Client: What surface of the target does this binder cover? The target is a blue (type 1) copper domain-containing protein from Nonlabens, possibly just one domain of it.

Target sequence: MKNLVVVLIAFLGFYGVQAQDKMRKHSDEMTQKVAHVQLDQIKGEFVQKQITLKPGTYIFDVSNKNVGHEVGFVLVKKGADISNPKNHIQTAYVTQTVKTGETQQSNPTKLEAGEYVYFCPLNPTSTDNTILVE

Starting 82-residue minibinder: SIESNIIQILIMFIIYLMQKAKERGYSEEERAEIVEKAVRLFEEIREATSERERRRARRRLRRFLEERGLDADELMEFLDDV

Predicted starting complex, target first:
Amino acid sequence: MKNLVVVLIAFLGFYGVQAQDKMRKHSDEMTQKVAHVQLDQIKGEFVQKQITLKPGTYIFDVSNKNVGHEVGFVLVKKGADISNPKNHIQTAYVTQTVKTGETQQSNPTKLEAGEYVYFCPLNPTSTDNTILVE
Amino acid sequence: SIESNIIQILIMFIIYLMQKAKERGYSEEERAEIVEKAVRLFEEIREATSERERRRARRRLRRFLEERGLDADELMEFLDDV
């Protein structure tokens, strides 16, 4: 248990930060517009339940609509084991926790065709929050 | 970077906390209440303005877990860097 925790923390922190900086630079050079996806949390759920997107790069705008404490955001491919952090799409994490009344953004996240699930462990939500990319 | 690491730590802490609570037989509603209280106690650790206040906040979270049989030693290891 201890060794797993230490390895996961170091691996996730290092990998996520470095990869995101490089992608941001390339997006600027291509002058490509990045679309935003609005995700509002109330106590126990996301307001948006089922989202359909085209393949592309997105920033998730995560809002805390008076949940009562800070919240976050996790995105996985449908069917993935959420307890394995390697399955979390790291760029989709918000860059800081979302305090009451705030909105925080993910890093740009490239989504390919397929089905995804989103949830927030800090505000336990149902598993029918889906993004279909087609 | 430091903020990104903290949110990842908190997410994993809460995921594992939920697993422990489920194993202990807490209902879905009880698990949600446990998570809500745990997140608020974690906020107290992050908002502490002195080392003494931080240590006190960490002890409150540890006690909260111990009282509920949630493997406090194991779970608090996620927060060693917090």
């Amino acid at each position: 248990m201890k060794n797993l925790v230490v390895v996961l923390i170091a691996f996730l922190g290092f990998y996520g930060v470095q990869a995101q900086d490089k992608m941001r630079k390339h997006s600027d050079e291509m002058t490509q517009k990045v679309a935003h996806v609005q995700l509002d949390q109330i106590k126990g759920e996301f307001v948006q339940k089922q989202i359909t997107l085209k393949p592309g790069t997105y920033i998730f705008d995560v809002s805390n609509k008076n949940v009562g404490h800070e919240v976050g955001f996790v995105l996985v491919k449908k069917g993935a084991d959420i307890s394995n952090p390697k399955n979390h799409i790291q760029t989709a994490y918000v860059t800081q926790t979302v305090k009451t009344g705030e909105t925080q953004q993910s890093n740009p996240t490239k989504l390919e065709a397929g089905e995804y699930v989103y949830f927030c462990p800090l505000n336990p939500t149902s598993t029918d929050n889906t993004i279909l990319v087609e | 970077s430091i903020e990104s690491n903290i949110i990842q730590i908190l997410i994993m802490f809460i995921i594992y906390l939920m697993q422990k609570a489920k194993e202990r037989g807490y209902s879905e509603e009880e698990r949600a209440e446990i998570v809500e209280k745990a997140v608020r106690l974690f906020e107290e650790i992050r908002e502490a303005t002195s080392e003494r206040e931080r240590r006190r906040a960490r002890r409150r979270l540890r006690r909260f877990l111990e009282e509920r049989g949630l493997d406090a030693d194991e779970l608090m290891e996620f927060l060693d860097d917090v």

Consultant: It covers a patch made mostly of loops. The binder's first helix lies along target Val74, Tyr93, Thr97, Pro121 and Leu122. Its second helix shares Leu122 and reaches the target's polar Lys43, His69 and Glu70. All structures and binding effects here are computed, and none has been tested experimentally.

Client: Take the starting binder as the parent sequence. Its Ser4 grazes target Thr95, while Glu36 forms a salt bridge with target Lys43 and rests against His69. Does Ser4Thr/Glu36Leu make it a weaker binder?

Consultant: Yes, much weaker in the prediction, with no reliable bound arrangement. Leucine cannot form that salt bridge, a plausible cause, though the threonine may contribute.

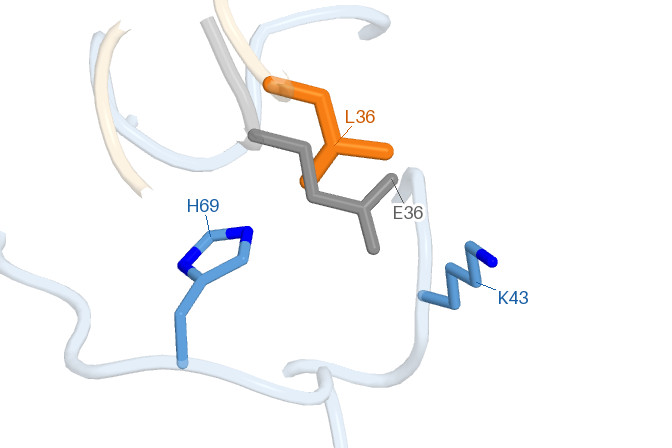
Glu36Leu beside target Lys43 and His69, with the old side chain gray, the new one orange and target residues blue. Dashes in these pictures mark polar contacts in a single prediction; the text follows the consensus of the predictions, so the two can differ.

Client: Binder Ala32 just reaches target Pro124, and Phe78 has no consistent target contact. Tell me if Ala32Leu/Phe78Val compromises binding.

Consultant: Yes, predicted binding is badly compromised, and the binder's placement becomes uncertain. Leucine might crowd the proline, or losing the aromatic ring might unsettle the binder's fold.

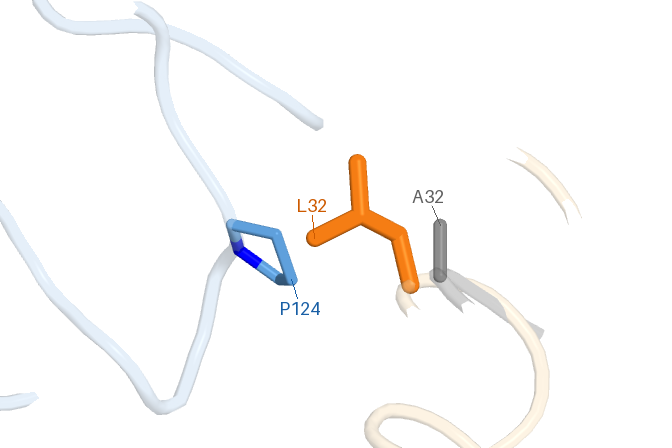
Ala32Leu near target Pro124, overlaid on the parent's pose.

Client: Binder Asn5 makes no regular target contact, while Val35 sits against target Leu122 and Pro124. Does Asn5Asp/Val35Glu leave binding intact?

Consultant: No, it severely impairs modelled binding, leaving no trustworthy pose. Burying a charge against two nonpolar residues is probably costly, although the edits are not separated.

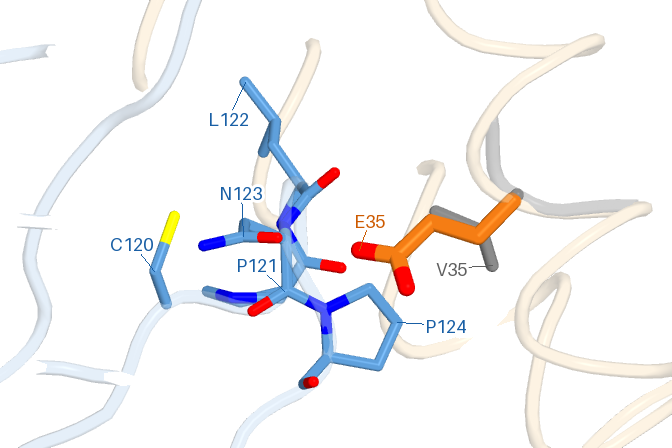
Val35Glu near target Pro121, Leu122 and Pro124, overlaid on the parent's pose.

Client: Binder Ile7 leans on target Thr97, and Tyr16 skims Ser83. Would you expect Ile7Asn/Tyr16Ile to loosen the hold?

Consultant: Yes, the predicted hold loosens greatly, and no clear docking emerges. Asparagine may be too polar for the spot isoleucine fills, but losing the tyrosine could also matter.

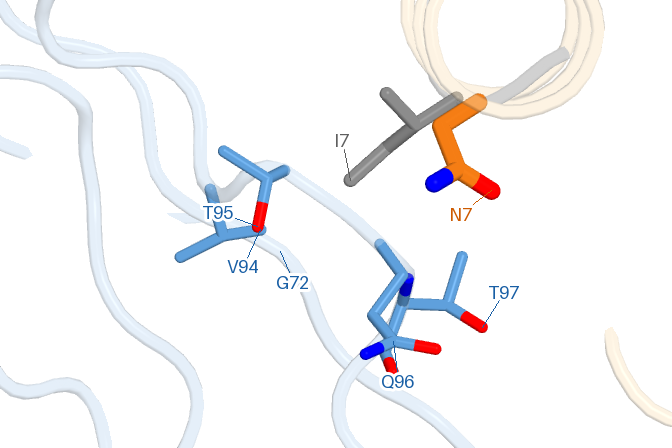
Ile7Asn near target Val94, Gln96 and Thr97, overlaid on the parent's pose.

Client: Binder Ile14 nestles against target Pro121 and Leu122. If Ile14Glu were the only difference from the parent sequence, would binding remain the same?

Consultant: No, it is predicted to fall sharply, without a dependable pose. Those nonpolar side chains likely shield the carboxylate from water while offering it no partner.

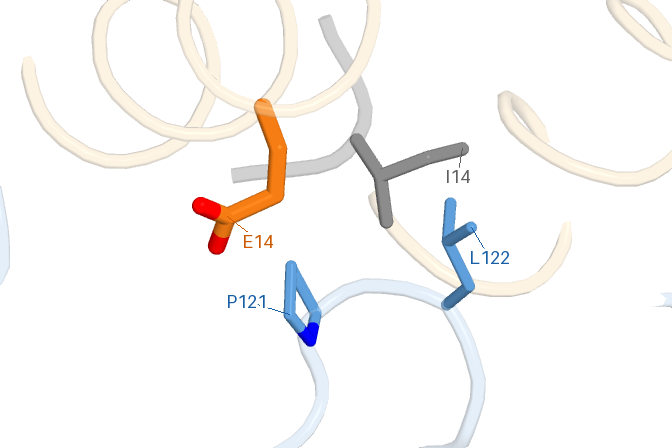
Ile14Glu beside target Pro121 and Leu122.

Client: Back to binder Ile7, which contacts target Thr97. Does Ile7Val make this a weaker binder?

Consultant: No, a stronger one by prediction. Valine keeps target Thr97 and adds Gln96. Still nonpolar and branched but one carbon smaller, it may let the helix settle closer. This candidate becomes the parent sequence.

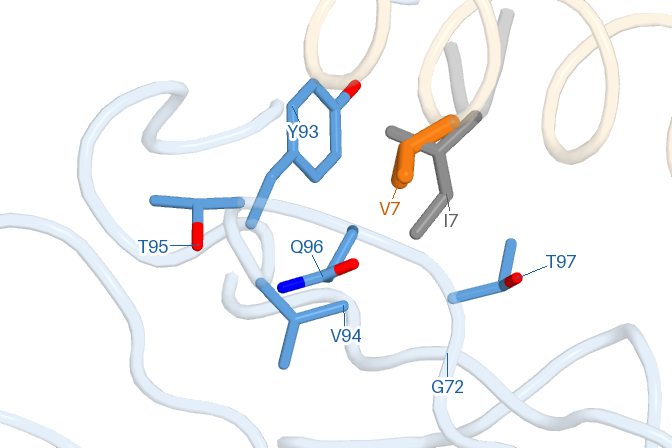
Ile7Val beside target Gln96 and Thr97.

Client: Binder Arg40 now brushes target Gly68 and His69. Binder Glu43 lies against target His69 and Glu70, hydrogen bonding to the Glu70 backbone despite their like charges. Tell me if Arg40Lys/Glu43His compromises binding.

Consultant: Yes, computed binding is heavily compromised. Lys40 has no lasting contact, and His43 only grazes target Glu70. Binder Glu3 also loses target Gln96, and binder Arg46 its hydrogen bond to target Thr97. Either edit might shift the binder.

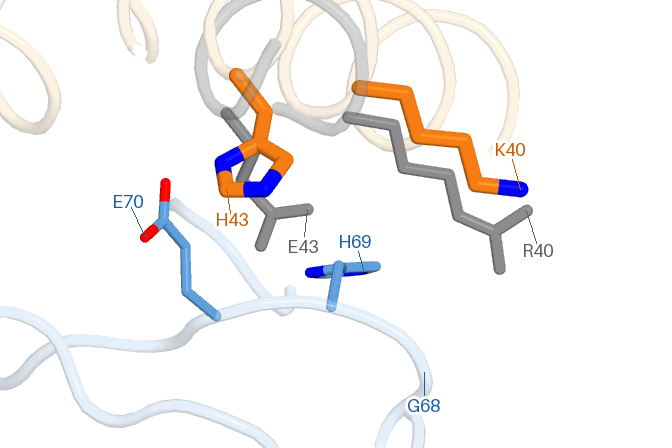
Arg40Lys/Glu43His beside target Gly68, His69 and Glu70.

Client: Binder Ile2 has no persistent target contact, and Ser4 now shares a backbone-to-backbone hydrogen bond with target Thr95. Does Ile2Ser/Ser4Ala leave binding intact?

Consultant: Yes, and it improves predicted binding. Ser2 makes no regular contact and Ala4 only skims target Thr95, so the contacts don't explain the gain. Alanine's preference for helices could help. Both edits join the parent sequence.

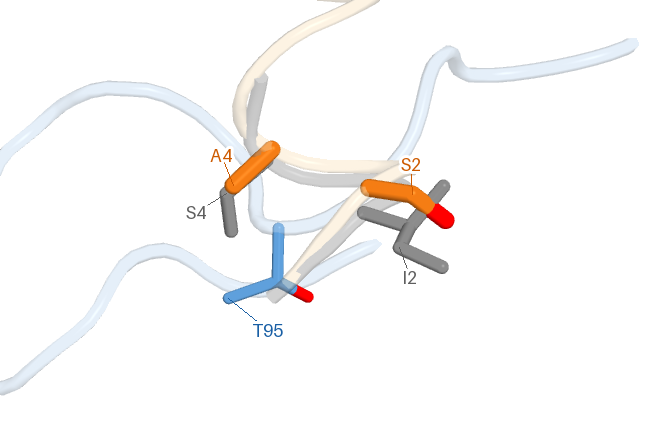
Ile2Ser/Ser4Ala with target Thr95.

Client: Binder Ala4 skims target Thr95, and Glu43 has its backbone bond to target Glu70. Would you expect Ala4Arg/Glu43His to loosen the hold?

Consultant: Yes, it loosens considerably in the model. Arg4 makes only glancing contact with target Thr95 and Asn107. His43 hydrogen bonds to target Glu70 but no longer rests against His69. That poorer fit may matter, though the arginine could share responsibility.

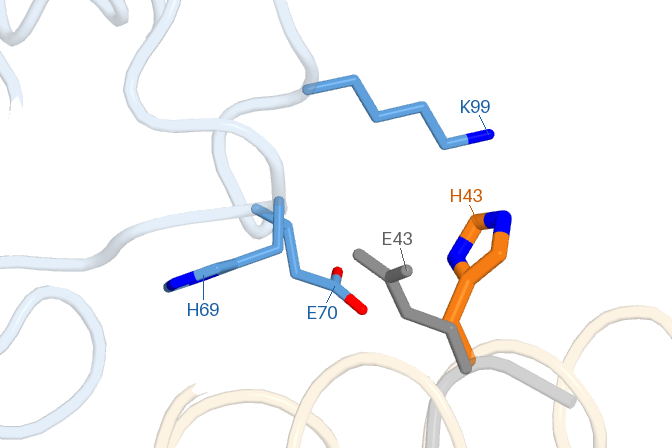
Glu43His near target His69, Glu70 and Lys99.

Client: Binder Val39 touches target His69 and Leu122, and Glu43 touches His69 and Glu70. If Val39Lys/Glu43Asn were the only difference from the parent sequence, would binding remain the same?

Consultant: No, the computed binding would drop steeply, with no well-defined complex. Lysine brings charge to a nonpolar contact, and asparagine may not reach the target's backbone. Either could be enough.

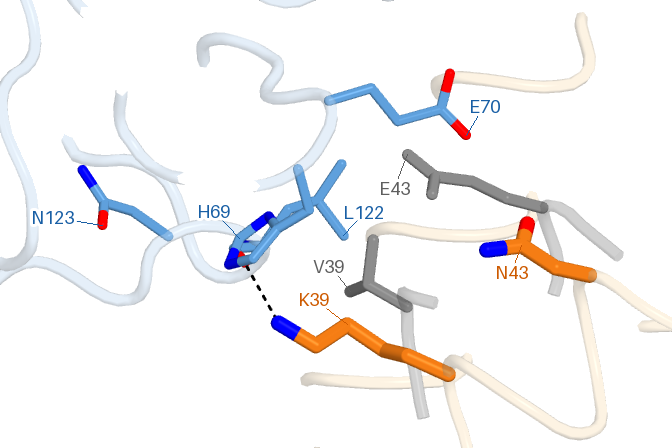
Val39Lys/Glu43Asn beside target His69, Glu70 and Leu122.

Client: Binder Ala32 lightly touches target Pro124. Does Ala32Pro make this a weaker binder?

Consultant: Yes, far weaker as modelled, even though Pro32 meets target Pro124 more fully. Proline lacks the amide hydrogen that a helix needs, so it probably distorts the binder's second helix.

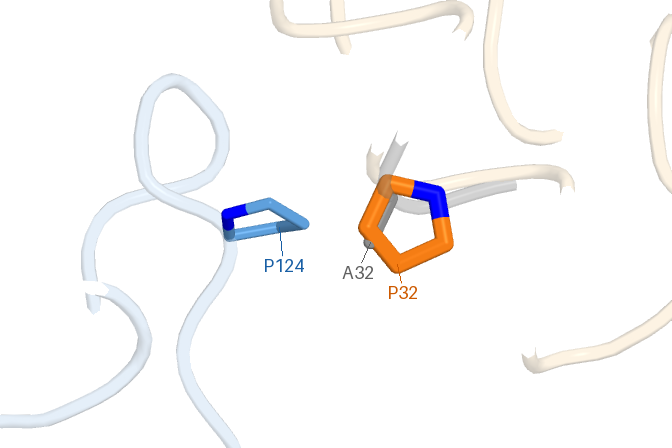
Ala32Pro beside target Pro124.

Client: Binder Glu43 bonds to the backbone of target Glu70, with their negative charges close together. Tell me if Glu43Arg compromises binding.

Consultant: Yes, predicted binding suffers greatly. Arg43 lies against target Glu70 but forms no salt bridge, and both the backbone bond and the His69 contact disappear. Those interactions apparently outweigh the repulsion between the glutamates.

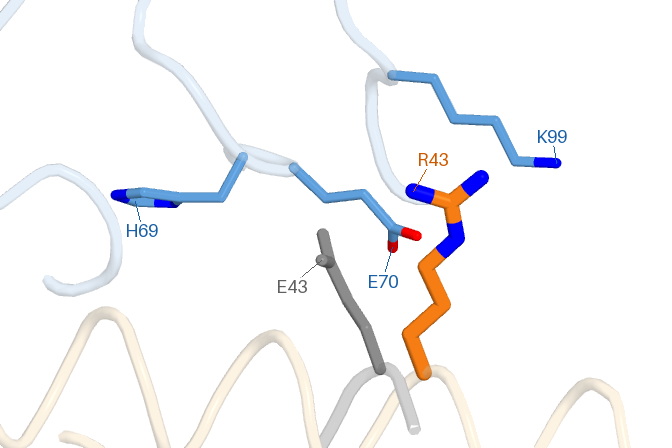
Glu43Arg near target His69, Glu70 and Lys99.

Client: Binder Ala32 grazes target Pro124, and Glu36 pairs with target Lys43 beside His69. Does Ala32Ile/Glu36Tyr leave binding intact?

Consultant: No, it drastically impairs expected binding, and no credible pose remains. Both replacements add bulk, and tyrosine lacks the charge for a salt bridge, so crowding and lost pairing are both plausible.

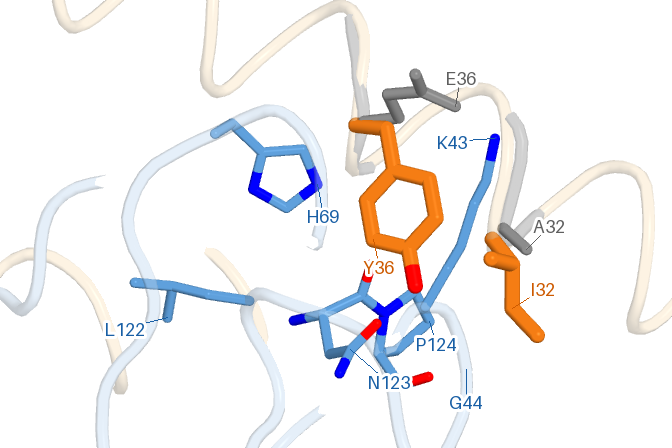
Ala32Ile/Glu36Tyr near target Lys43, His69 and Pro124, overlaid on the parent's pose.

Client: Binder Phe42 makes marginal contact with target Glu70, whose backbone bonds to binder Glu43. Would you expect Phe42Lys/Glu43Arg to loosen the hold?

Consultant: Yes, the modelled hold loosens dramatically, leaving the binding position unresolved. Glu43Arg is already very damaging alone, and a second positive charge near target Glu70 brings no rescue. The lysine's own effect is unclear.

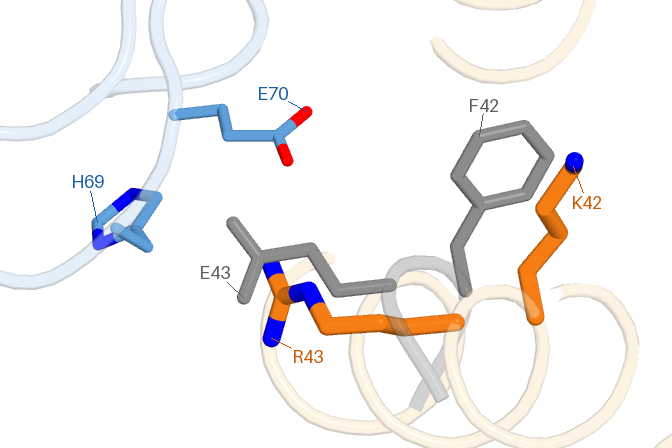
Phe42Lys/Glu43Arg beside target His69 and Glu70.

Client: Binder Arg46 forms a salt bridge with target Glu70 and a hydrogen bond with Thr97. If Arg46Tyr were the only difference from the parent sequence, would binding remain the same?

Consultant: No, it would decrease sharply by prediction, with no convincing placement. Tyrosine is uncharged and less flexible, so it probably cannot link both partners. Arginine may also offset the repulsion between binder Glu43 and target Glu70.

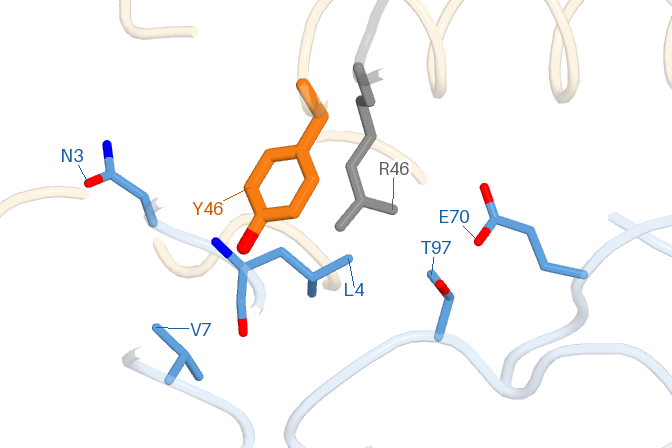
Arg46Tyr near target Glu70 and Thr97.

Client: Binder Gln8 rests on target Tyr93, and Val35 on Leu122 and Pro124. Does Gln8Thr/Val35Leu make this a weaker binder?

Consultant: Yes, much weaker in the model. Thr8 hardly reaches target Tyr93, while Leu35 keeps both of valine's partners. The thinner aromatic contact or leucine's extra bulk could be responsible.

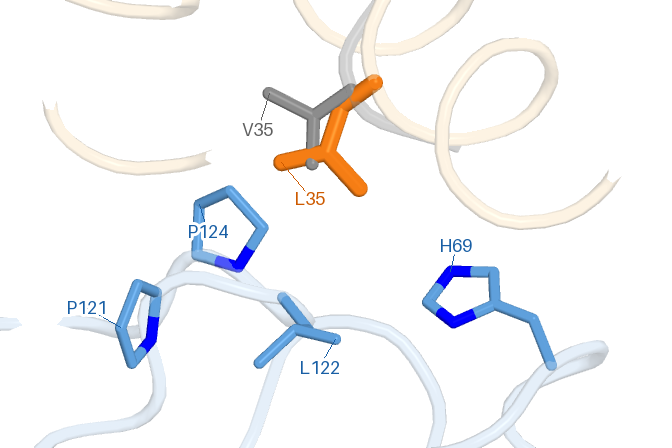
Val35Leu beside target Leu122 and Pro124.

Client: Binder Glu43 contacts target His69 and Glu70, including that backbone bond. Tell me if Glu43Asn alone compromises binding.

Consultant: Yes, predicted binding is seriously compromised. Asn43 merely brushes target Glu70, and binder Val35 loses target Pro124. As with arginine and histidine, the replacement seems unable to reproduce glutamate's combined fit against His69 and the backbone.

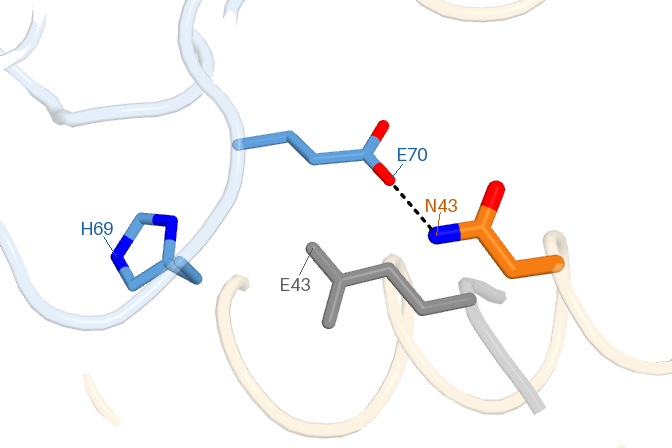
Glu43Asn beside target His69 and Glu70.

Client: Binder Gln8 rests on target Tyr93, and Glu36 pairs with target Lys43 while touching His69. Does Gln8Val/Glu36Asp leave binding intact?

Consultant: Yes, and computed binding improves. Val8 keeps the contact with target Tyr93. Asp36 retains the salt bridge and the His69 contact, and adds a hydrogen bond to that histidine. A shorter acid may suit both partners, and valine may suit the aromatic ring, but neither edit can take sole credit. Both are carried forward.

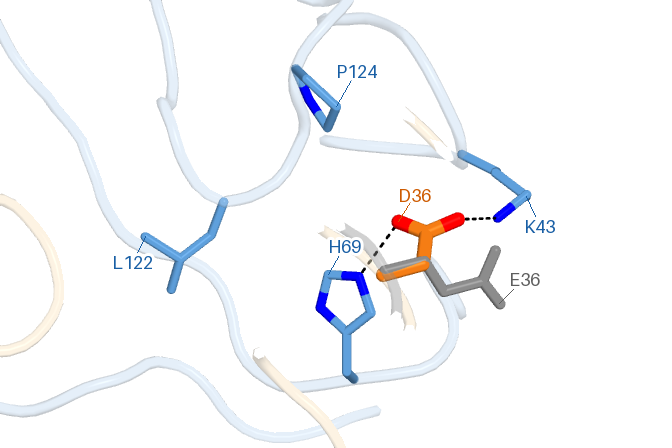
Glu36Asp beside target Lys43 and His69.

Client: Which design is best overall?

Consultant: That candidate, which differs from the start by Ile2Ser/Ser4Ala/Ile7Val/Gln8Val/Glu36Asp. It is predicted to bind far better than the starting design, and its interface is modelled with confidence.

Final sequence: SSEANIVVILIMFIIYLMQKAKERGYSEEERAEIVDKAVRLFEEIREATSERERRRARRRLRRFLEERGLDADELMEFLDDV

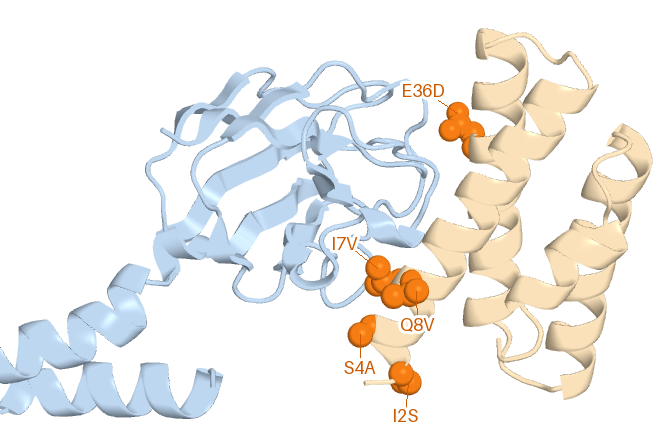
The whole final complex, with the target pale blue, the binder pale orange and side chains that differ from the start as orange spheres.

Client: So what does this target want from a binder?

Consultant: The predictions favor a closely fitted nonpolar face with specific polar contacts alongside. Binder Ile14, Val35 and Val39 surround target Leu122, with Ile14 also covering Pro121 and Val35 covering Pro124. Binder Val7 fits against target Val94, Gln96 and Thr97, and Val8 against Tyr93. Binder Leu10, Ile11, Met12, Ile15 and Met18 complete that face, though no candidate varies them.

On the polar side, they favor a short acid at binder position 36 for target Lys43 and His69, glutamate at 43 for His69 and the Glu70 backbone, and arginine at 46 for Glu70 and Thr97. Alanine suits binder positions 4 and 32.

They disfavor charge on the nonpolar face, proline at 32, tyrosine at 46, and replacing binder Glu43 simply because it sits near another acid. Extra bulk at 32, 35 or 36 also looks risky, although that evidence comes only from paired edits.